# Designing a minibinder for a bacterial NIPSNAP domain-containing protein

Target sequence: MIYELRVYRVTPGRMQEVLDRFEKIVFRYWEKYDIRPAGFWTTVIGECHLDLHQILVWESLADREEKWSAIMSDADFKAEMALTERNGVLVSSVTNTIMAPTRFSKMQ

Starting binder, 84 residues: GPLPPSLQRAQRSILDDLRAVGPDARDPEGVARIAAKLRAAMDEEPGFLGRFADSLDDADRQRLWRVIQRAAHDMGDPRLRRWV

A model of the two together, with the target as the first chain:
Amino acid sequence: MIYELRVYRVTPGRMQEVLDRFEKIVFRYWEKYDIRPAGFWTTVIGECHLDLHQILVWESLADREEKWSAIMSDADFKAEMALTERNGVLVSSVTNTIMAPTRFSKMQ
Amino acid sequence: GPLPPSLQRAQRSILDDLRAVGPDARDPEGVARIAAKLRAAMDEEPGFLGRFADSLDDADRQRLWRVIQRAAHDMGDPRLRRWV
Repeated sequence: MIYELRVYRVTPGRMQEVLDRFEKIVFRYWEKYDIRPAGFWTTVIGECHLDLHQILVWESLADREEKWSAIMSDADFKAEMALTERNGVLVSSVTNTIMAPTRFSKMQ
Repeated sequence: GPLPPSLQRAQRSILDDLRAVGPDARDPEGVARIAAKLRAAMDEEPGFLGRFADSLDDADRQRLWRVIQRAAHDMGDPRLRRWV
């Protein structure tokens, strides 16, 4: 497996809206397209307290492209996501790092 | 299955371009040329980019990733922005 660390820079004061969007919208579509998260973390101490950290699990970059392309082309998903930002953006930027496990990682 | 000969040639052409633009991908014309070749290959073969990236060694994969990031973020390429 390969792992994608995504770091969302959340608009000040809007973290609860971001968490709600995952729970009420995003997870339904991730189930539909078999997109699997390893976890989500808010920042306790770090570079930016407005960051939401997320790890996704992929079989390969080809698996990621297939699934990510499918969800990002889903008209219903795009419409539901757009409604969550009708009063302004919730996330100003996303960075990502795609990682392979070492032989001693419990997650392989 | 194996890619058509045209896409096998595209892979080699893209790889040569990746190595030519250098590790920081600071050649905007080179980045644009690679982005165009990637888009054409992605139009012809669904899943081309992910499979191409999976086939590369670490150094060439990092070159590819740098170019994709430049095309997506600095040049506003919508296809590659969605891929990143």

The site combines a helical stretch of the target with strand residues N96 and I98. Binder helix 3 lies against target S60, L61, A62 and E65, helix 4 reaches the strand, and the binder's C-terminal end meets target R64, E65 and N96.

All structures and binding outcomes here are computed rather than measured. Each variant makes replacements in the current lead, the best binder so far.

## Variant 1

Binder D54 packs against target S60 and L61 and hydrogen-bonds to the L61 and A62 backbone. Binder W83 bonds to target R64 and E65, while binder M42 and G47 graze that glutamate. Do M42->Y, G47->H, D54->H and W83->I tighten the hold?

Prediction: Seemingly not; the grip loosens greatly. No reliable pose emerges, possibly because two hydrogen-bonding anchors change together.

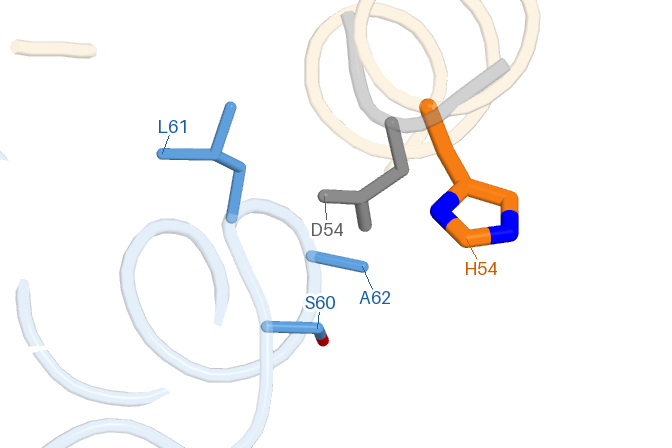
D54->H overlaid on the earlier pose, with the old side chain gray, the new one orange and target S60, L61 and A62 blue. The close-ups each come from a single predicted structure, whose polar contacts are dashed; the text goes by what most predictions agree on, which may be fewer bonds.

## Variant 2

Binder L49 makes a backbone hydrogen bond to target E65, as binder V84 does to target R64 and N96. Binder R51 brushes target A62. Are L49->M, R51->M and V84->M together beneficial, detrimental or neutral?

Prediction: Detrimental. The pose is uncertain. Methionine could make the same backbone bonds, so side-chain shape or the lost charge may matter.

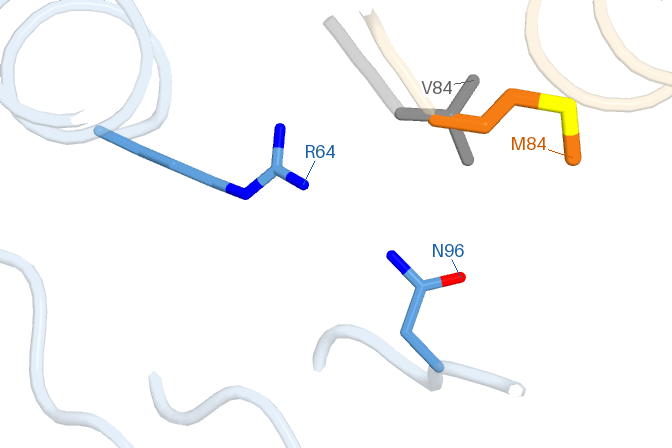
V84->M beside target R64 and N96.

## Variant 3

Binder G50 bonds through its backbone to target E65, and binder D54 to target L61 and A62. Binder A35 and A40 make no lasting contact. Is binding lost with A35->V, A40->P, G50->A and D54->A?

Prediction: Yes, it declines sharply, with no dependable pose. Aspartate probably caps exposed backbone NH groups at the start of the target helix, which alanine cannot do.

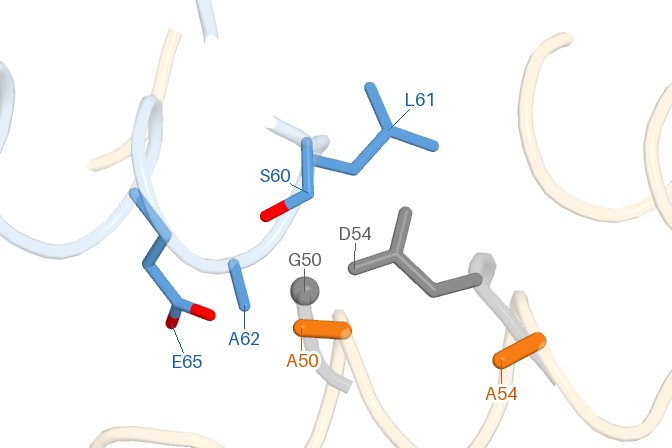
D54->A and G50->A overlaid on the earlier pose, with target S60, L61, A62 and E65.

## Variant 4

Binder R61 skims target L61, on the helix that binder G50 and D54 hold. Should the combination G50->L, D54->R and R61->E be avoided?

Prediction: Yes, binding drops steeply. Placement is unresolved, but leucine may crowd a close backbone approach, and arginine is poorly suited to accepting hydrogen bonds.

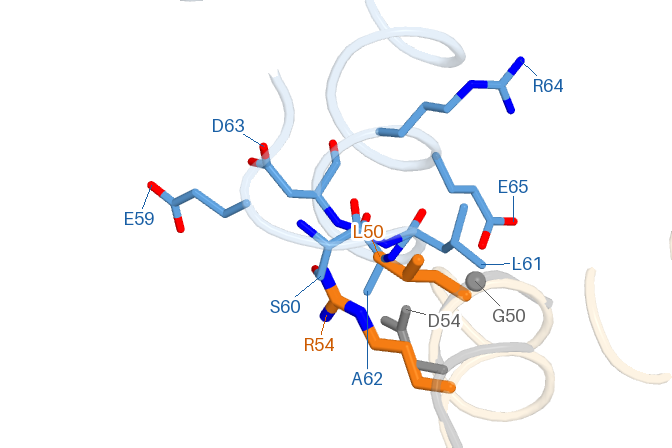
D54->R and G50->L overlaid on the earlier pose, with target E59 through E65.

## Variant 5

Binder A53 and D54 rest against target L61, binder W65 against target N96 and I98, and binder W83 against target E65. Do A53->F, D54->H, W65->H and W83->H strengthen the hold?

Prediction: Seemingly not; it becomes much weaker, with no clear pose. Besides losing the aspartate, the variant shrinks both tryptophans, plausibly sacrificing packing surface.

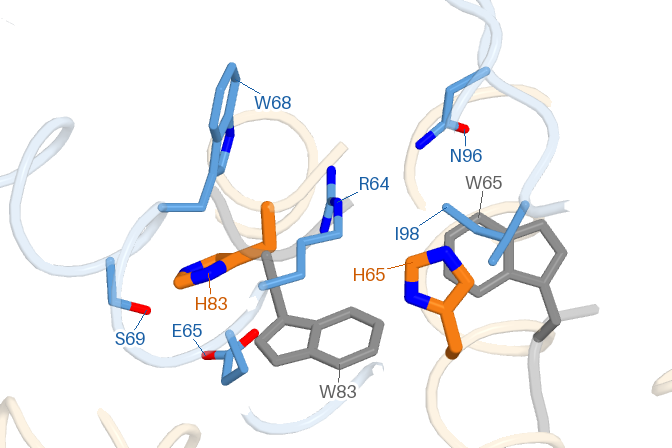
W65->H and W83->H near target R64, E65, N96 and I98.

## Variant 6

Target E65 meets binder L49's backbone and, faintly, binder M42. Binder D54 holds the start of the target helix. Which label fits M42->L, L49->Y and D54->Q: beneficial, detrimental or neutral?

Prediction: Strongly detrimental. The binder cannot be reliably placed. Glutamine is polar, but may be too long, and lacks the charge that suits a helix's N-terminal end.

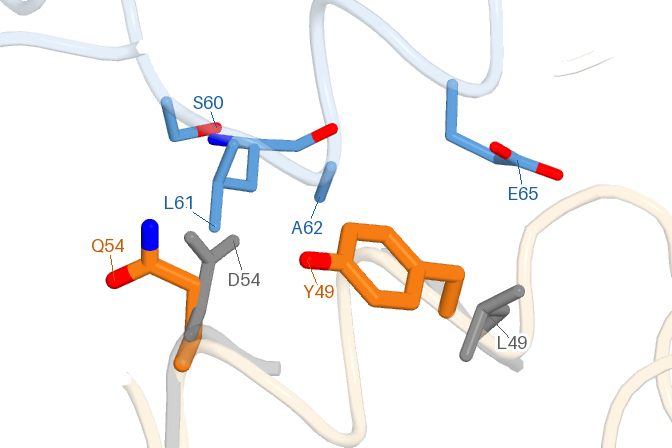
D54->Q and L49->Y with target S60, L61, A62 and E65.

## Variant 7

Binder G50, D54, W83 and V84 between them hydrogen-bond to target L61, A62, R64, E65 and N96. Is binding lost with G50->A, D54->R, W83->F and V84->I?

Prediction: Yes, it falls heavily, leaving no trustworthy pose. Even the conservative phenylalanine may contribute, since it lacks the indole NH that probably bonds to target E65.

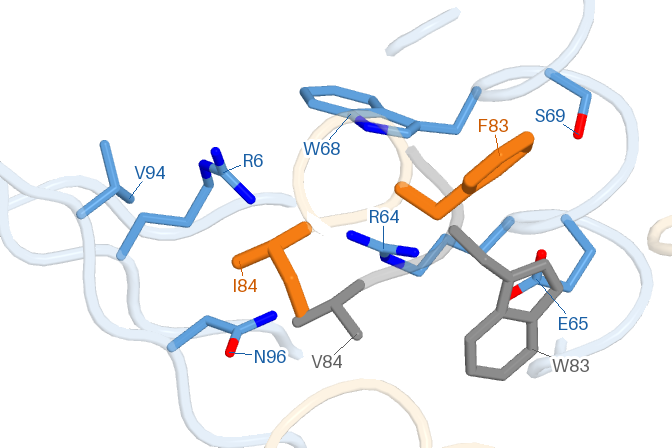
V84->I and W83->F near target R64, E65, W68 and N96.

## Variant 8

Binder G50 and W83 bond to target E65. Binder G47 and R61 lightly touch target E65 and L61, respectively. Should the set G47->H, G50->I, R61->W and W83->D be avoided?

Prediction: Yes, binding is far poorer, and no convincing pose remains. Aspartate could repel target E65, while isoleucine could obstruct the backbone's approach to it.

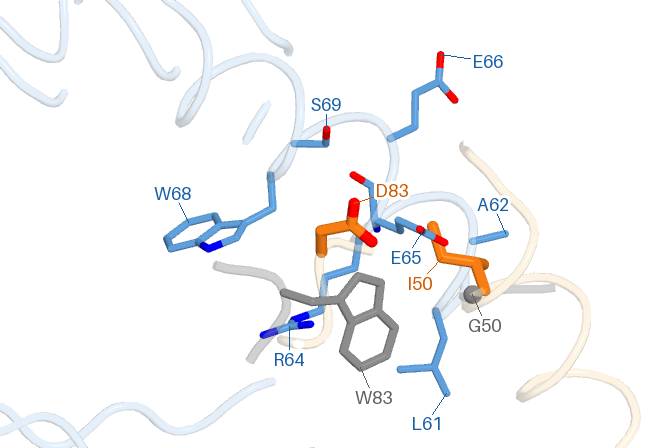
W83->D and G50->I overlaid on the earlier pose, near target A62, R64 and E65.

## Variant 9

Binder R82 grazes target W68, while binder Q8, V21 and H73 have no steady partner on the target. Do Q8->R, V21->Q, H73->E and R82->Q give a tighter hold?

Prediction: Seemingly yes, and this becomes the current lead. Binder Q82 packs against target M72 and binder R61 against target L61, although binder V84 loses its bond to target N96. A shorter, neutral side chain may suit the methionine better, but the other replacements could share the credit.

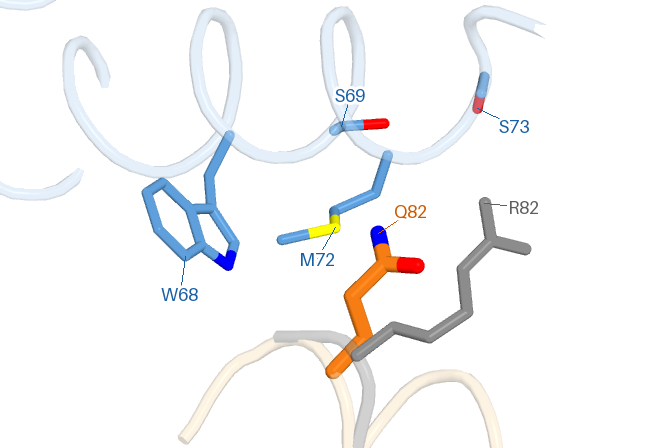
R82->Q beside target W68, S69, M72 and S73.

## Variant 10

Binder G47, in a loop, just reaches target E65. Binder I68 and P78 make no lasting contact. Are G47->L, I68->V and P78->A together beneficial, detrimental or neutral?

Prediction: Strongly detrimental. Binder L47 gains packing against target E65 and E66, so the contacts do not explain the loss. Removing the proline might unsettle helix 5, which carries binder W83.

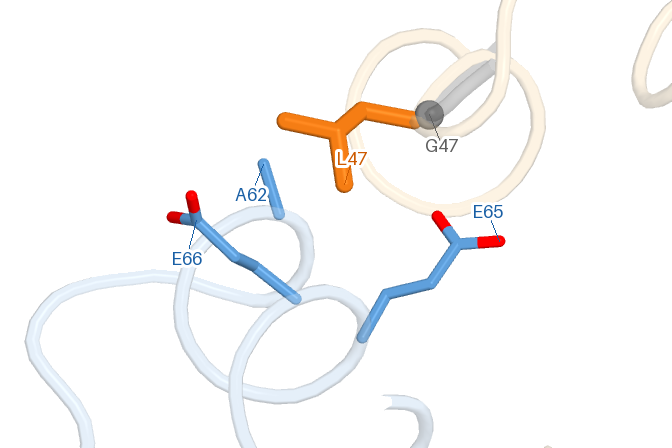
G47->L beside target A62, E65 and E66.

## Variant 11

Binder A53 and D54 press on target L61, binder R51 brushes target A62, and binder W83 holds target R64 and E65. Is binding lost with R51->M, A53->S, D54->A and W83->K?

Prediction: Yes, it declines greatly, and the pose is unresolved. Losing the presumed helix cap is a likely contributor, and polar serine may suit target L61 poorly.

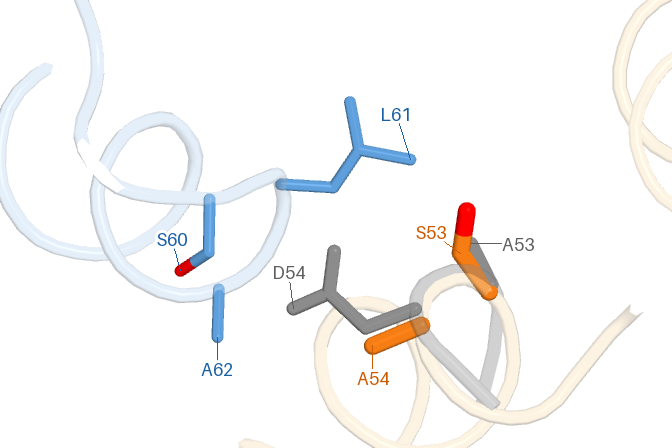
D54->A and A53->S overlaid on the earlier pose, with target S60, L61 and A62.

## Variant 12

Binder S13 and A40 lack steady target contacts, and binder G47 still only skims target E65. Should the combination S13->E, A40->P and G47->L be avoided?

Prediction: No, it boosts binding and becomes the current lead. Binder L47 again lies against target E65 and E66, plausibly covering their nonpolar stems. The same contacts appear in variant 10, so the accompanying replacements evidently matter.

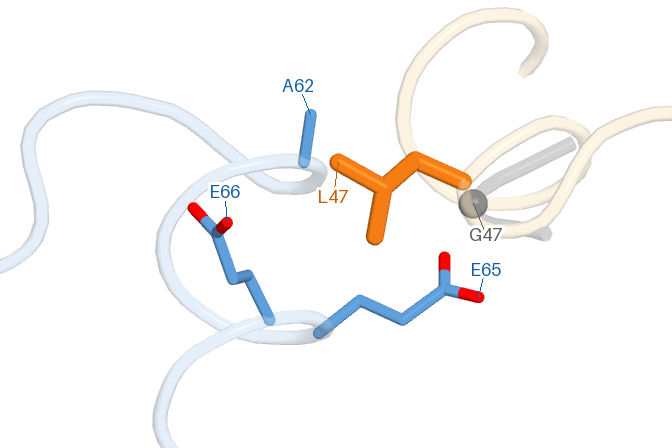
G47->L with target A62, E65 and E66.

## Variant 13

Binder L47 covers target E65 and E66, and binder Q82 meets target M72. Binder E13 and D57 make no stable contact. Do E13->A, L47->S, D57->S and Q82->A tighten the grip?

Prediction: Seemingly not; it loosens drastically, with no reliable pose. Serine and alanine are probably too short to preserve the two packing patches.

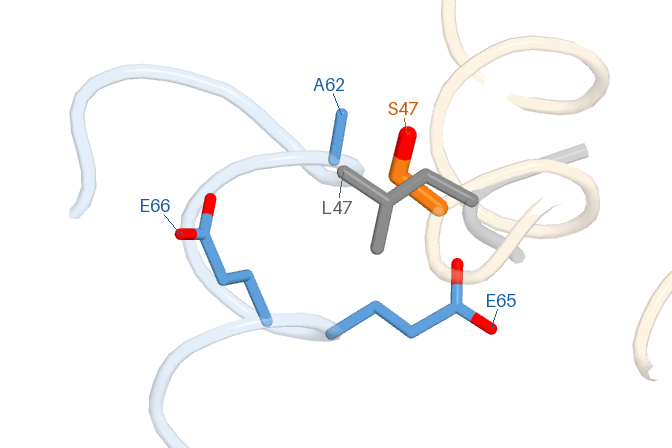
L47->S beside target A62, E65 and E66.

## Variant 14

Binder L49 now only grazes target E65, while binder A53 and Q82 rest on target L61 and M72, respectively. Which label fits L49->I, A53->L and Q82->H: beneficial, detrimental or neutral?

Prediction: Detrimental. Binder I49 remains peripheral, and binder H82 scarcely reaches target W68 and M72. Binder L53 still packs against target L61, but binder R61 no longer does, perhaps displaced by the added bulk.

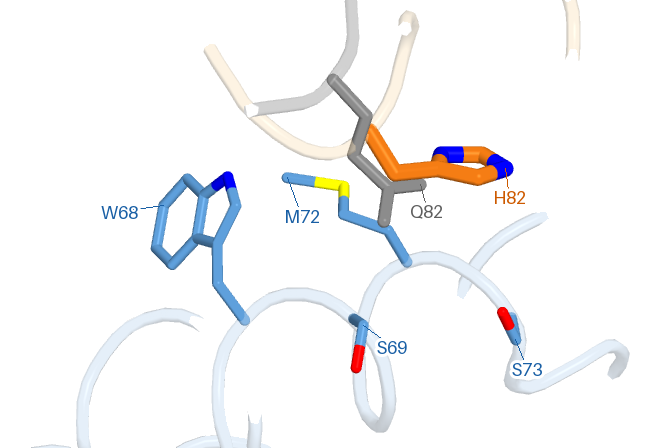
Q82->H beside target W68, S69, M72 and S73.

## Variant 15

Binder Q11, A35 and I68 sit in helices 1, 2 and 4, and binder E45 in a loop. None steadily touches the target. Is binding lost with Q11->R, A35->V, E45->Q and I68->V?

Prediction: No, it is gained, and this becomes the current lead. The new residues make no steady contacts to explain it, though a more positive binder may suit this glutamate-bearing site. With G47->L and I68->V both now tolerated, P78->A is the main suspect in variant 10.

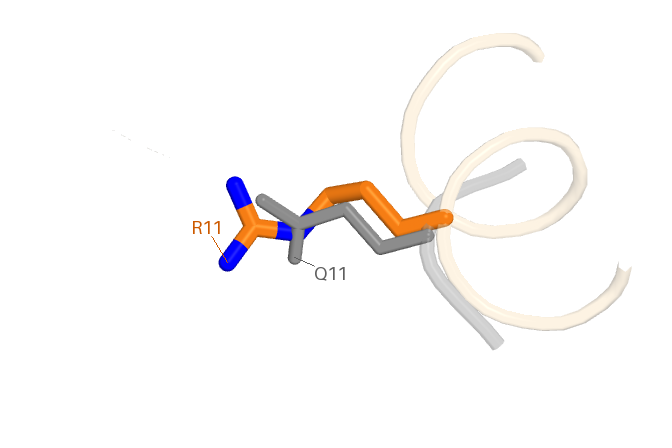
Q11->R, with no target residue close enough to draw.

## Variant 16

Binder L47 lies on target E65 and E66, binder R51 brushes target A62, and binder V84's backbone bonds to target R64 and N96. Should the set L47->N, R51->V and V84->W be avoided?

Prediction: Yes, binding drops sharply. Binder N47 hydrogen-bonds to target E66 but leaves E65, and binder W84's backbone bonds shift to target R6 and W68. Binder L49 and Q82 gain backbone bonds, yet binder R61 and Q82 lose packing on target L61 and S69, respectively. The new bonds apparently cannot offset the disturbed fit.

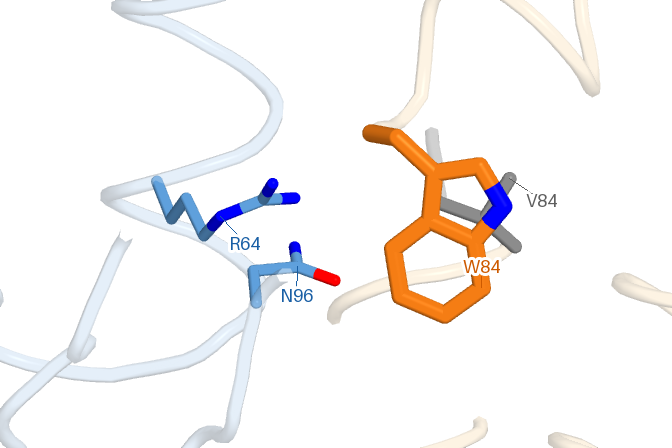
V84->W beside target R64 and N96.

## Variant 17

Binder R51 skims target A62, binder D54 bonds to target L61 and A62, and binder Q82 rests on target S69 and M72. Do R51->Y, D54->Q and Q82->I improve the hold?

Prediction: Seemingly not; it weakens greatly, with no dependable pose. As in variant 6, glutamine may be a poor substitute for the capping aspartate.

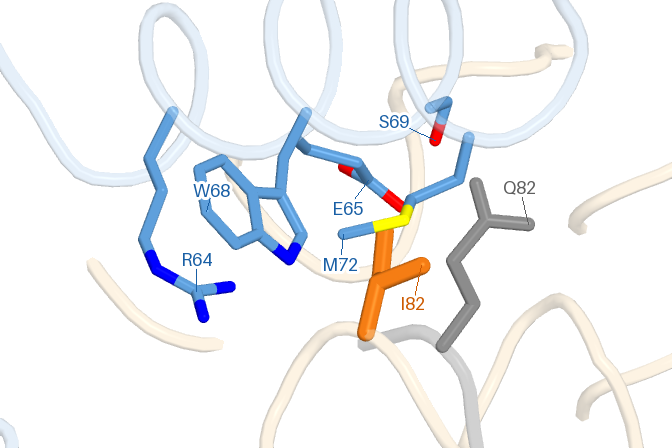
Q82->I near target W68, S69 and M72.

## Variant 18

Binder W83 bonds to target R64 and E65, binder A53 meets target L61, and binder R51 grazes target A62. Are R51->K, A53->M and W83->K together beneficial, detrimental or neutral?

Prediction: Detrimental. Binder K51 and M53 keep the old contacts. Binder K83 retains the backbone bond to target R64, forms a salt bridge with target E65 and bonds to target S69. However, binder W65 and V84 lose their hold on target N96, as does binder Q82 on target S69. Tryptophan's rigid ring may help position these neighbors.

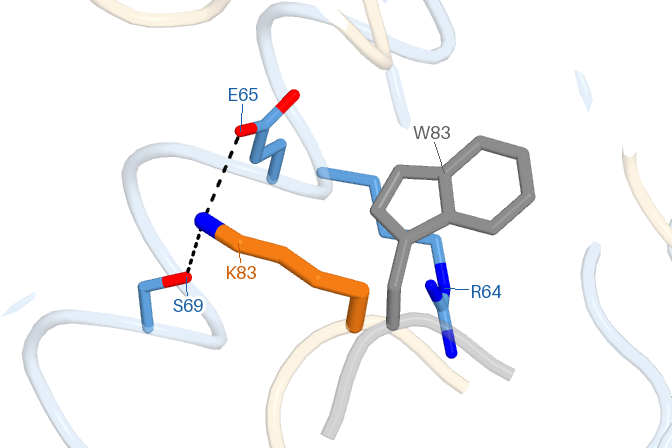
W83->K beside target R64, E65 and S69.

## What this target wants

The best design is variant 15, which also carries the replacements of variants 9 and 12 and is predicted to bind far better than the start.

Final binder: GPLPPSLRRARREILDDLRAQGPDARDPEGVARIVAKLRPAMDEQPLFLGRFADSLDDADRQRLWRVVQRAAEDMGDPRLRQWV

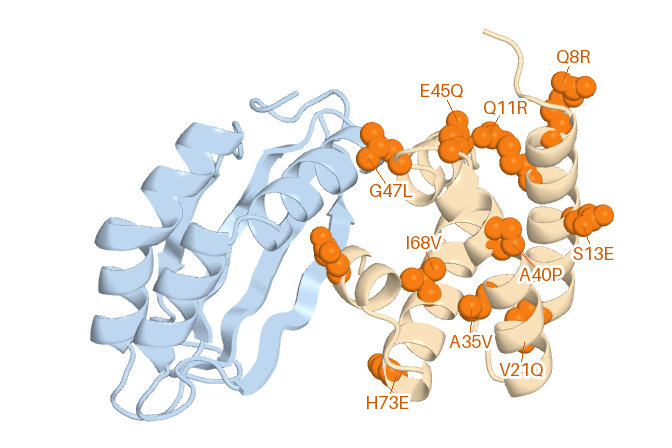
The final complex, with the target pale blue, the binder pale orange and side chains that differ from the start as orange spheres.

The predictions favor keeping binder D54 to cap the target helix, G50 to approach target E65 closely, and a small A53 alongside binder R61 against target L61. They favor large aromatics at binder W65, over target N96 and I98, and binder W83, against target E65, with a compact binder V84 bonding through its backbone to target R64 and N96. At the edges, they favor a nonpolar binder L47 on target E65 and E66 and a neutral binder Q82 on target S69 and M72.

They argue against replacing binder D54 or W83, enlarging binder G50, A53 or V84, and, more tentatively, removing binder P78. Because replacements always come in groups, each positional preference is an inference. Overall, the predictions favor adding packing around the existing hydrogen bonds over trading it for new polar contacts.